Biochemist: The target is a bacterial SnoaL-like domain-containing protein: MLTRVAAGALQDPAMSASQPNQDESAIRGLVEVLVRAIRTKDADLAMSVFAPEVESFDLGPGLRHGGGKPFHDRWCKLFEAYRGEIDYDVHDWVVWVGSDIAFSHSLNRTGGTSPAGEMMQRWVRWTACYRRVDGRWRIVHEHVSVPADLKSGRAMLDQQPPQGTRAA

The starting nanobody, numbered sequentially along its chain, is: QVQLQESGGGLVQAGGSLRLSCAASGSTFSILVLGWYRQAPGKQRELVAVIGSKGPDNADSVKGRFTISRDNAKNTVYLQMDSLRPEDTAVYYCNAQALRERIAEYWGQGTQVTVSS

Predicted structure:
């Protein structure tokens, strides 16, 4: 599940020898809930992994998006862009965990069928930032991006990772 | 306001089963998710399972072994715990997240689960 590319850090004798990291496990659980929410198009469930004060930098119009009903509506709009279930995978997931702040980065794939019946797939870069408040981890910030071609000014929507990425 | 009432905790031998229930009442129409958390002595409260109000009516717990299910007609969520181990000993809390203008959270009082070896 956790990529062994970061295994050097995970093989720290103080952390890995005898006990799993409870905080890392909790954060991984949040990501698993988000993956399930997306795959089942459950916007209510998707909201549950984010803090009320979340700020999201995402693709599409708007420099930032806050939480609450507008954020829920954006999840609904995302799900409406797909006919049927959504294939969703988090690859090369790496997390760095402090006492009450953490961050992760990954390459995420979304696949499915458009309303017009066209097969779609997109890879994005996902950075998520977490806080632990009252013993619980939540996403307080995320950044979703694709590369940009600086000469044309266009988003590069068709980039794919090299072979060998690993699903989390 | 949302009120949560848990039931079903108790003492059980390792390998046994328990089913926890949590009934939600009050302004339940705005509930997005219901879930179960647990806290063992000396440990942080951790998520056990969560389920949305409009998705599939059951799901595996985070890390497996348990199943959360819901009955929307009764505004009730269940945690089925099978093959219990002593390390499952904890206070189990029901949690609801509701959306009006902002996310509001509600907690039950907790129910003790004790698994003896």
């Amino acid at each position: 599940m956790l990529t062994r590319v970061a295994a050097g850090a995970l093989q720290d004798p103080a952390m890995s020898a005898s006990q799993p990291n409870q905080d890392e496990s909790a954060i991984r659980g949040l990501v698993e809930v988000l993956v399930r929410a997306i795959r089942t198009k459950d916007a209510d469930l998707a909201m549950s992994v984010f803090a009320p004060e979340v700020e999201s930098f995402d693709l599409g119009p708007g420099l930032r998006h806050g939480g609450g009903k507008p954020f829920h509506d954006r999840w609904c709009k995302l799900f409406e862009a797909y006919r049927g279930e959504i294939d969703y995978d988090v690859h090369d997931w790496v997390v760095w965990v402090g006492s009450d702040i953490a961050f992760s980065h990954s390459l995420n794939r979304t696949g499915g069928t458009s309303p017009a019946g066209e097969m779609m797939q997109r890879w994005v870069r996902w950075t998520a930032c977490y806080r632990r408040v009252d013993g619980r981890w939540r996403i307080v910030h995320e950044h979703v991006s694709v590369p940009a071609d600086l000469k044309s000014g266009r988003a590069m929507l068709d980039q794919q990772p090299p072979q060998g990425t690993r699903a989390a | 306001q949302v009120q949560l009432q848990e039931s079903g905790g108790g003492l059980v031998q390792a390998g046994g089963s328990l089913r926890l229930s949590c009934a939600a009442s009050g302004s339940t129409f705005s509930i997005l998710v219901l879930g179960w958390y647990r806290q063992a002595p000396g440990k942080q409260r951790e998520l056990v399972a969560v389920i949305g109000s409009k998705g599939p009516d059951n799901a595996d717990s985070v890390k497996g072994r348990f199943t959360i299910s819901r009955d929307n007609a009764k505004n009730t969520v269940y945690l089925q715990m099978d093959s219990l181990r002593p390390e499952d000993t904890a206070v189990y809390y029901c949690n609801a997240q509701a959306l009006r203008e902002r996310i509001a959270e509600y907690w039950g009082q907790g129910t003790q689960v004790t698994v003896s070896s």

Structural biologist: Every structure and binding outcome here is predicted, and nothing has been measured.

Biochemist: What does S53T/P56L do to the nanobody?

Structural biologist: Computed binding goes down sharply. Both swaps are in CDR2. Threonine keeps the serine's hydrogen bond to target D44, but leucine loses the proline's contact with target T40. Binder K54 gains a hydrogen bond to the backbone of target K41. Losing the rigid proline may reshape the loop, though neither swap is isolated.

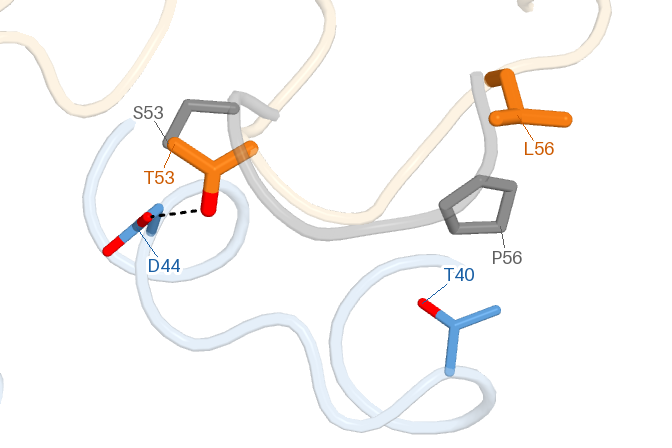
S53T/P56L near target T40 and D44, with old side chains gray, new ones orange and target residues blue. Throughout, dashed lines are the polar contacts of just the one model drawn; the description keeps to bonds found in a majority of the models.

Biochemist: And R100G, in CDR3?

Structural biologist: It scores far below the parent, which is still the starting design. The variant has no reliable docked position, yet R100 has no steady target contact to lose, so contacts don't explain this.

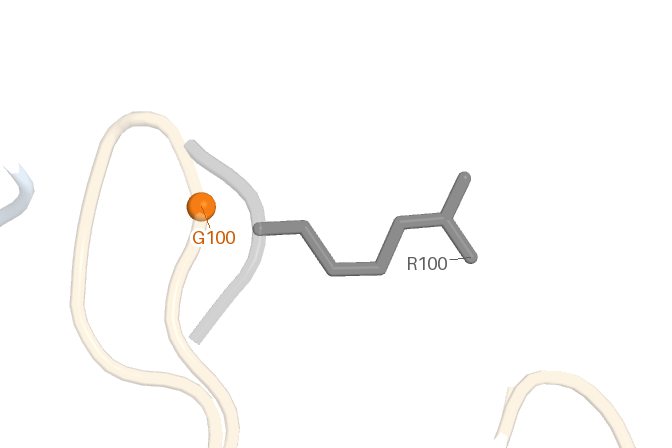
R100G, with no target residue near enough to draw.

Biochemist: How about L32V, in CDR1?

Structural biologist: Predicted affinity decreases greatly. The leucine rests against target D44, and with valine the binding mode becomes uncertain. Valine is one carbon shorter and may not reach that surface.

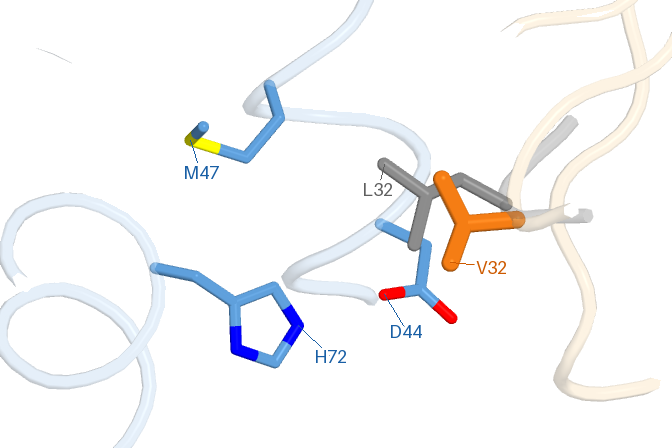
L32V beside target D44, M47 and H72.

Biochemist: What happens with Q97G/R100S?

Structural biologist: That CDR3 pair is expected to hurt badly, and no clear pose emerges. Glycine removes the side chain that lies against target S48. But R100 also changes, which is costly with glycine, so Q97's share is unknown.

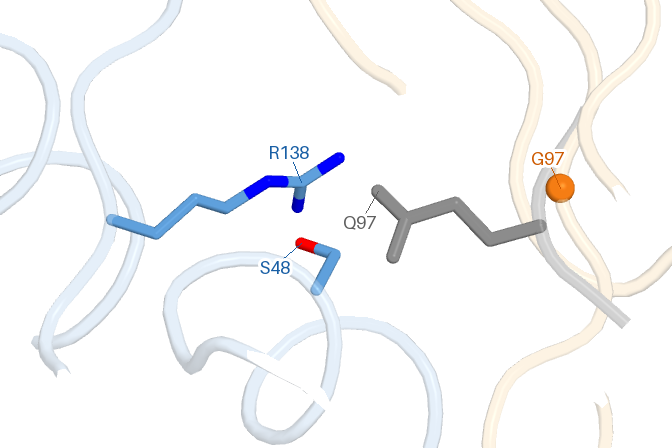
Q97G with target S48 and R138.

Biochemist: What about G55S, in CDR2?

Structural biologist: Computed binding goes down a long way. The glycine only grazes target D42, whereas serine hydrogen-bonds to target T40 and, through its backbone, to D42. Meanwhile binder V50 and A59 lose their contacts with target R36, and binder P56 leaves T40. The local gain seems to come at the expense of the neighbors.

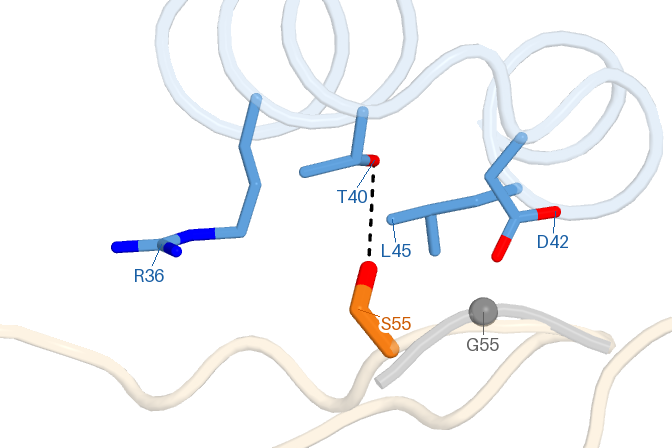
G55S among target R36, T40, D42 and L45.

Biochemist: And P56T/R100D?

Structural biologist: This variant scores far below the parent and cannot be placed with confidence. It replaces the proline that touches target T40 and reverses a CDR3 charge. Either could be responsible.

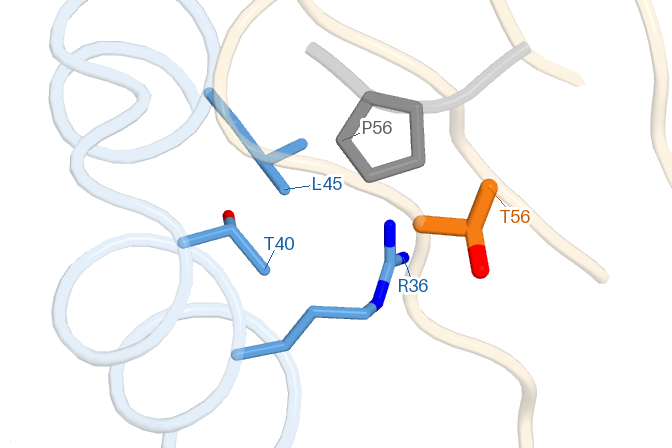
P56T, laid onto the parent's pose, with target R36, T40 and L45.

Biochemist: How does S53N/N95T fare?

Structural biologist: Predicted affinity decreases steeply. Asparagine at 53 only brushes target D44, losing the serine's hydrogen bond. At the base of CDR3, position 95 stays marginal to target R136 either way. The lost bond is a plausible cause, since a short hydroxyl suits a nearby carboxylate, but the swaps aren't separated.

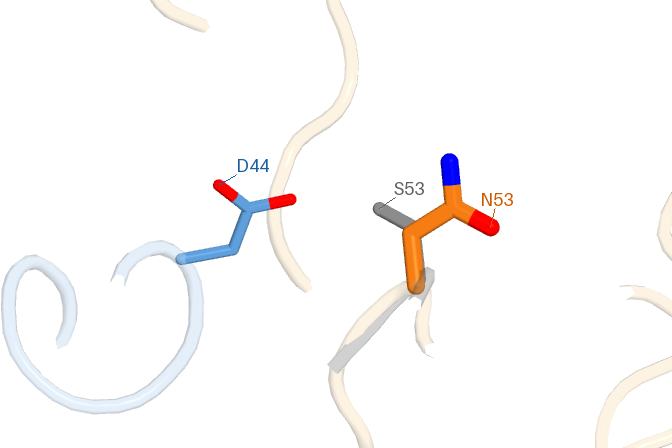
S53N next to target D44.

Biochemist: What does R100D do alone?

Structural biologist: It is expected to hurt severely, again leaving the pose unresolved. That could account for P56T/R100D without any harm from threonine. Since both glycine and aspartate fare poorly, the arginine may support the loop's shape or supply useful positive charge.

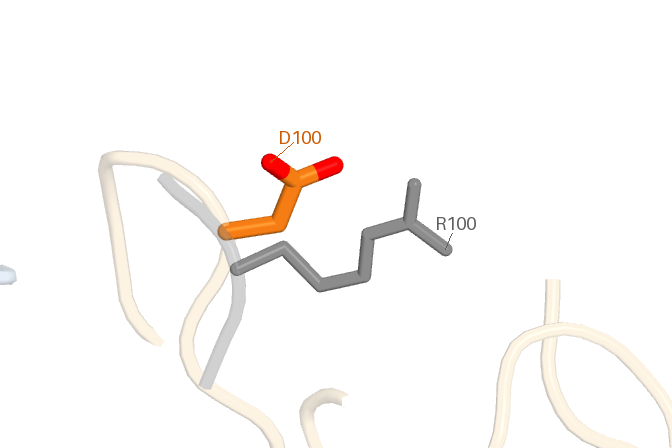
R100D, with no target residue within drawing range.

Biochemist: And E105I, further along CDR3?

Structural biologist: Computed binding goes down heavily. The glutamate forms salt bridges with R136 and R138 on a target strand, and the variant has no dependable pose. Isoleucine cannot pair with those arginines, which suggests that the negative charge anchors this side of the interface.

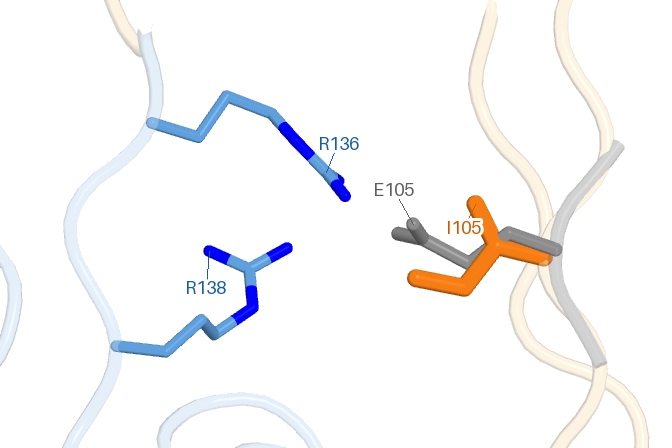
E105I, laid onto the parent's pose, facing target R136 and R138.

Biochemist: What about G52F/L99F?

Structural biologist: The pair scores far below the parent, with no trustworthy docking. In CDR2, G52 lightly touches target D42 and L45, and in CDR3, L99 sits against target G68 and H72. A phenyl ring could crowd either site.

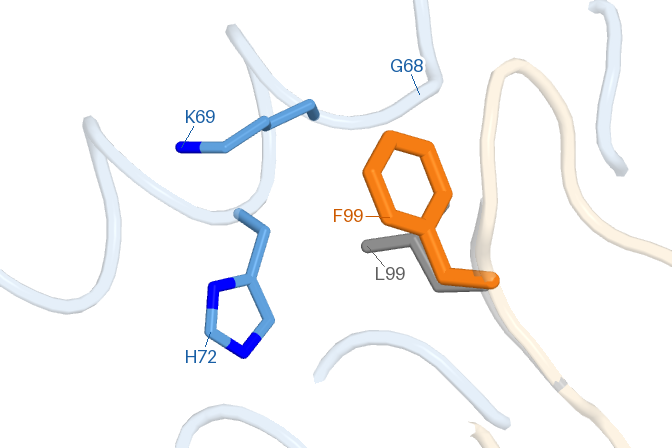
L99F, laid onto the parent's pose, with target G68, K69 and H72.

Biochemist: And P56V/L99F?

Structural biologist: Here too predicted affinity decreases greatly, and the placement is uncertain. The parent's proline against target T40 and leucine against target G68 and H72 are both replaced. Sharing L99F with the previous variant makes that swap suspect, but it never appears alone.

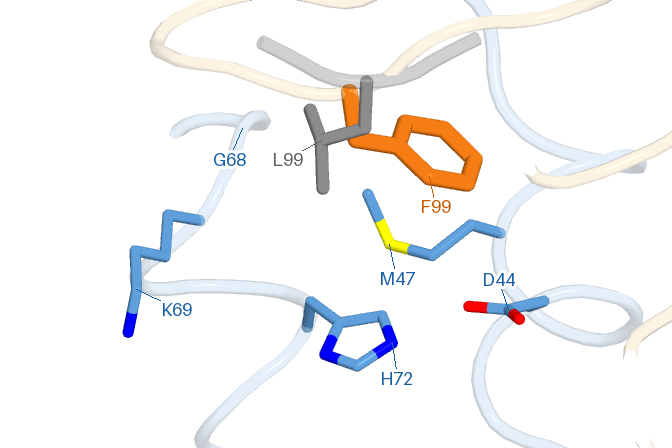
L99F with target D44, M47, G68, K69 and H72.

Biochemist: What does E101R do?

Structural biologist: Computed binding goes up, and this variant becomes the parent. The CDR3 glutamate has no steady target contact, and the arginine merely skims target G68, so direct contacts explain little. As with R100, positive charge may suit this loop, perhaps because the target carries the acidic D42 and D44.

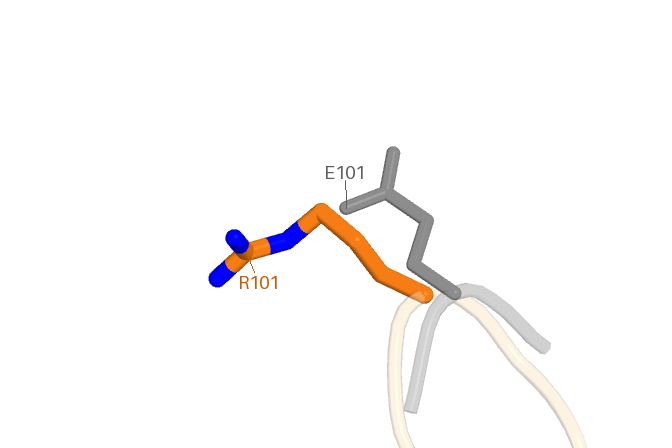
E101R, with no target residue close enough to show.

Biochemist: How about D57A/I103V?

Structural biologist: It scores above the E101R parent, and both swaps carry forward. In CDR2, D57 has no steady contact, while alanine nestles against target R36. In CDR3, position 103 only grazes target M47 and P52 before and after. The framework also engages more: binder K43 and Q44 lean on target Q22, and Q44 hydrogen-bonds to target D23.

In exchange, binder V50 loses its backbone bond to target R36, K54 its salt bridge to target D44, and P56 its packing against target T40. The nanobody seems to settle differently, and neither swap can take sole credit.

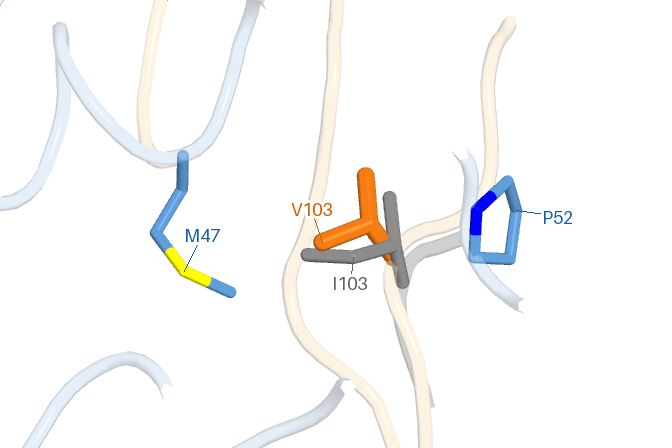
I103V beside target M47 and P52.

Biochemist: What happens with G55S/P56S?

Structural biologist: Predicted affinity increases, making this the new parent. G55 has only glancing contact with target D42 and L45. Serine lies against target T40 and hydrogen-bonds to both T40 and D42, with a further backbone bond to D42. Position 56 keeps its backbone bond to target R36, and binder S53 regains a hydrogen bond to target D44.

G55S alone is expected to hurt the starting design, so context matters. Replacing the proline may let the loop accommodate S55, or the earlier swaps may already have positioned it.

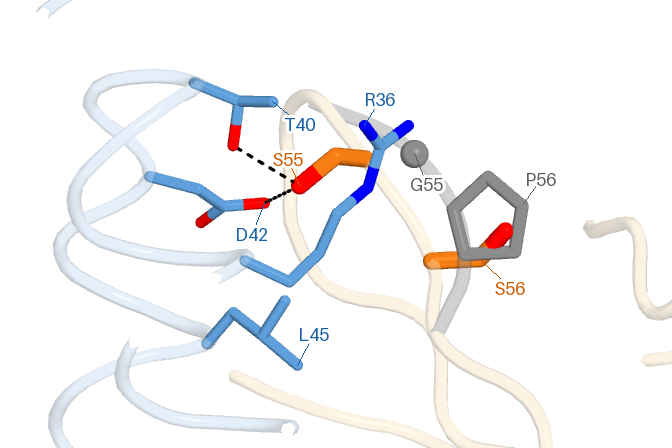
G55S/P56S with target R36, T40, D42 and L45.

Biochemist: And L32I/S55T?

Structural biologist: Computed binding is about unchanged, so the parent stays. Isoleucine touches target D44 and M47 just as leucine does. Threonine keeps the contact with target T40 and the backbone bond to target D42, but trades serine's other hydrogen bonds for one to target R36. Binder R102 loses touch with target P52. Together, at least, these conservative swaps seem tolerated.

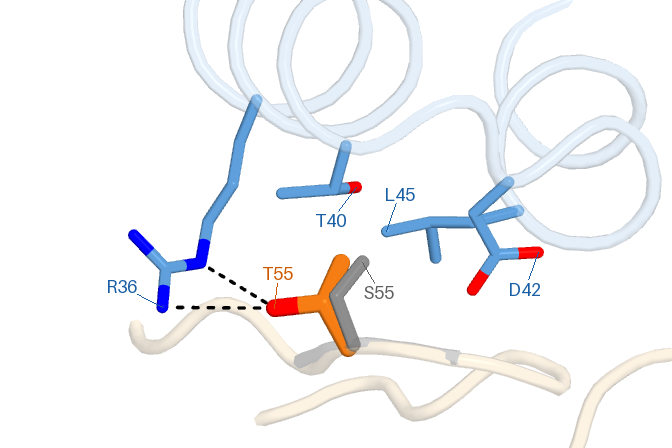
S55T among target R36, T40, D42 and L45.

Biochemist: What about S55L?

Structural biologist: It is expected to hurt a great deal, and no convincing pose remains. Leucine lacks the hydroxyl that bonds to target T40 and D42, and probably puts too much greasy bulk into a small polar site.

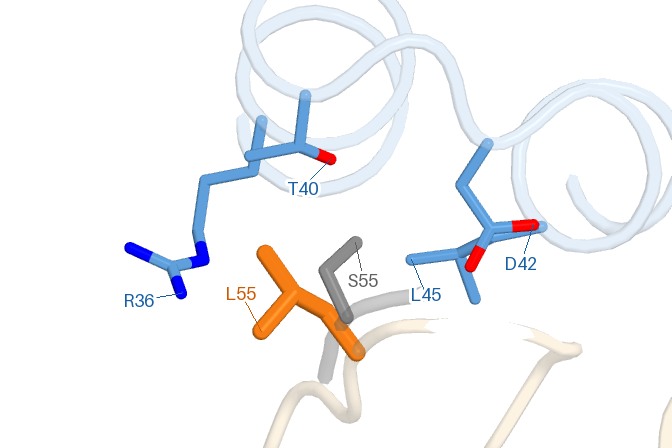
S55L with target R36, T40, D42 and L45.

Biochemist: How does G52N fare?

Structural biologist: It scores far below the parent, with its docking in doubt. The glycine makes only faint contact with target D42 and L45. There may be little room for a side chain, or CDR2 may need glycine's backbone freedom.

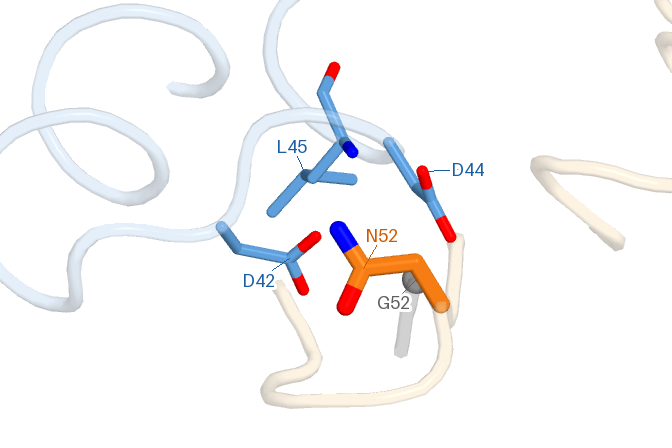
G52N, laid onto the parent's pose, near target D42, D44 and L45.

Biochemist: And I51W/G52Y?

Structural biologist: Computed binding goes down drastically, and the complex has no settled arrangement. Binder I51 just brushes target L45, and G52 lies near target D42 and L45. Two large rings probably overfill this part of CDR2. That fits the other swaps at 52, though tryptophan's own effect is unknown.

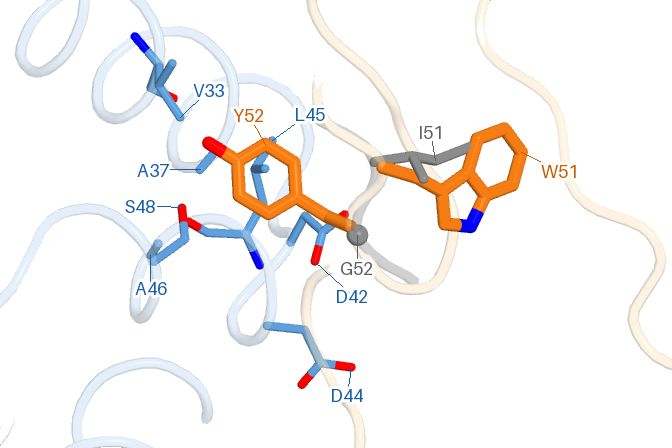
I51W/G52Y, laid onto the parent's pose, with target residues including D42, D44 and L45.

Biochemist: Which design comes out best overall?

Structural biologist: The one carrying G55S/P56S/D57A/E101R/I103V. It scores far above the start and has a confidently predicted interface: QVQLQESGGGLVQAGGSLRLSCAASGSTFSILVLGWYRQAPGKQRELVAVIGSKSSANADSVKGRFTISRDNAKNTVYLQMDSLRPEDTAVYYCNAQALRRRVAEYWGQGTQVTVSS

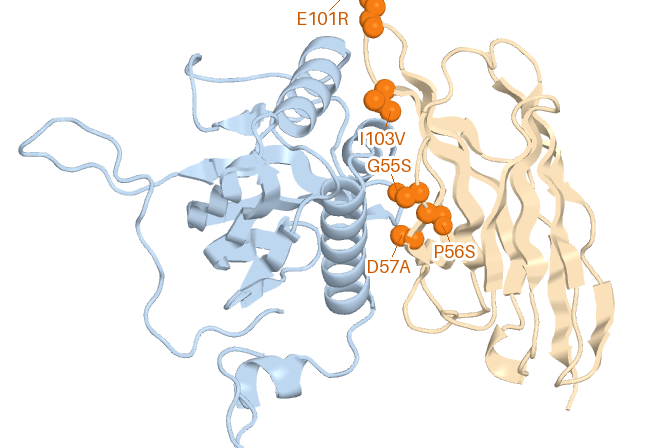
The whole final complex, with the target pale blue, the binder pale orange and the changed side chains as orange spheres.

Biochemist: So what does this target want from a binder?

Structural biologist: The predictions favor a compact, polar CDR2 against the target's stretch from R36 to D44. That means glycine at 52, serine at 53 for target D42 and D44, and a small hydroxyl at 55 for target T40 and D42. The benefit of S55 appears only in a design that also has S56 and A57, both contacting target R36.

In CDR3, they favor glutamate at 105 for target R136 and R138, with framework Y37 and W107 also meeting R136. Arginines are preferred at 100 and 101, although contacts don't show why. Leucine-sized side chains suit 32, against target D44 and M47, and 99, against target G68, K69 and H72. Binder V33 and Q97 cover target S48, binder V50 covers target V33 and L45, and binder Q44 bonds to target Q22 and D23.

The predictions argue against enlarging 52, putting a bulky hydrophobe at 55, shortening 32 to valine, or giving up R100 or the acid at 105. Aromatics at 51 and 99 look risky too, though they appear only alongside other swaps.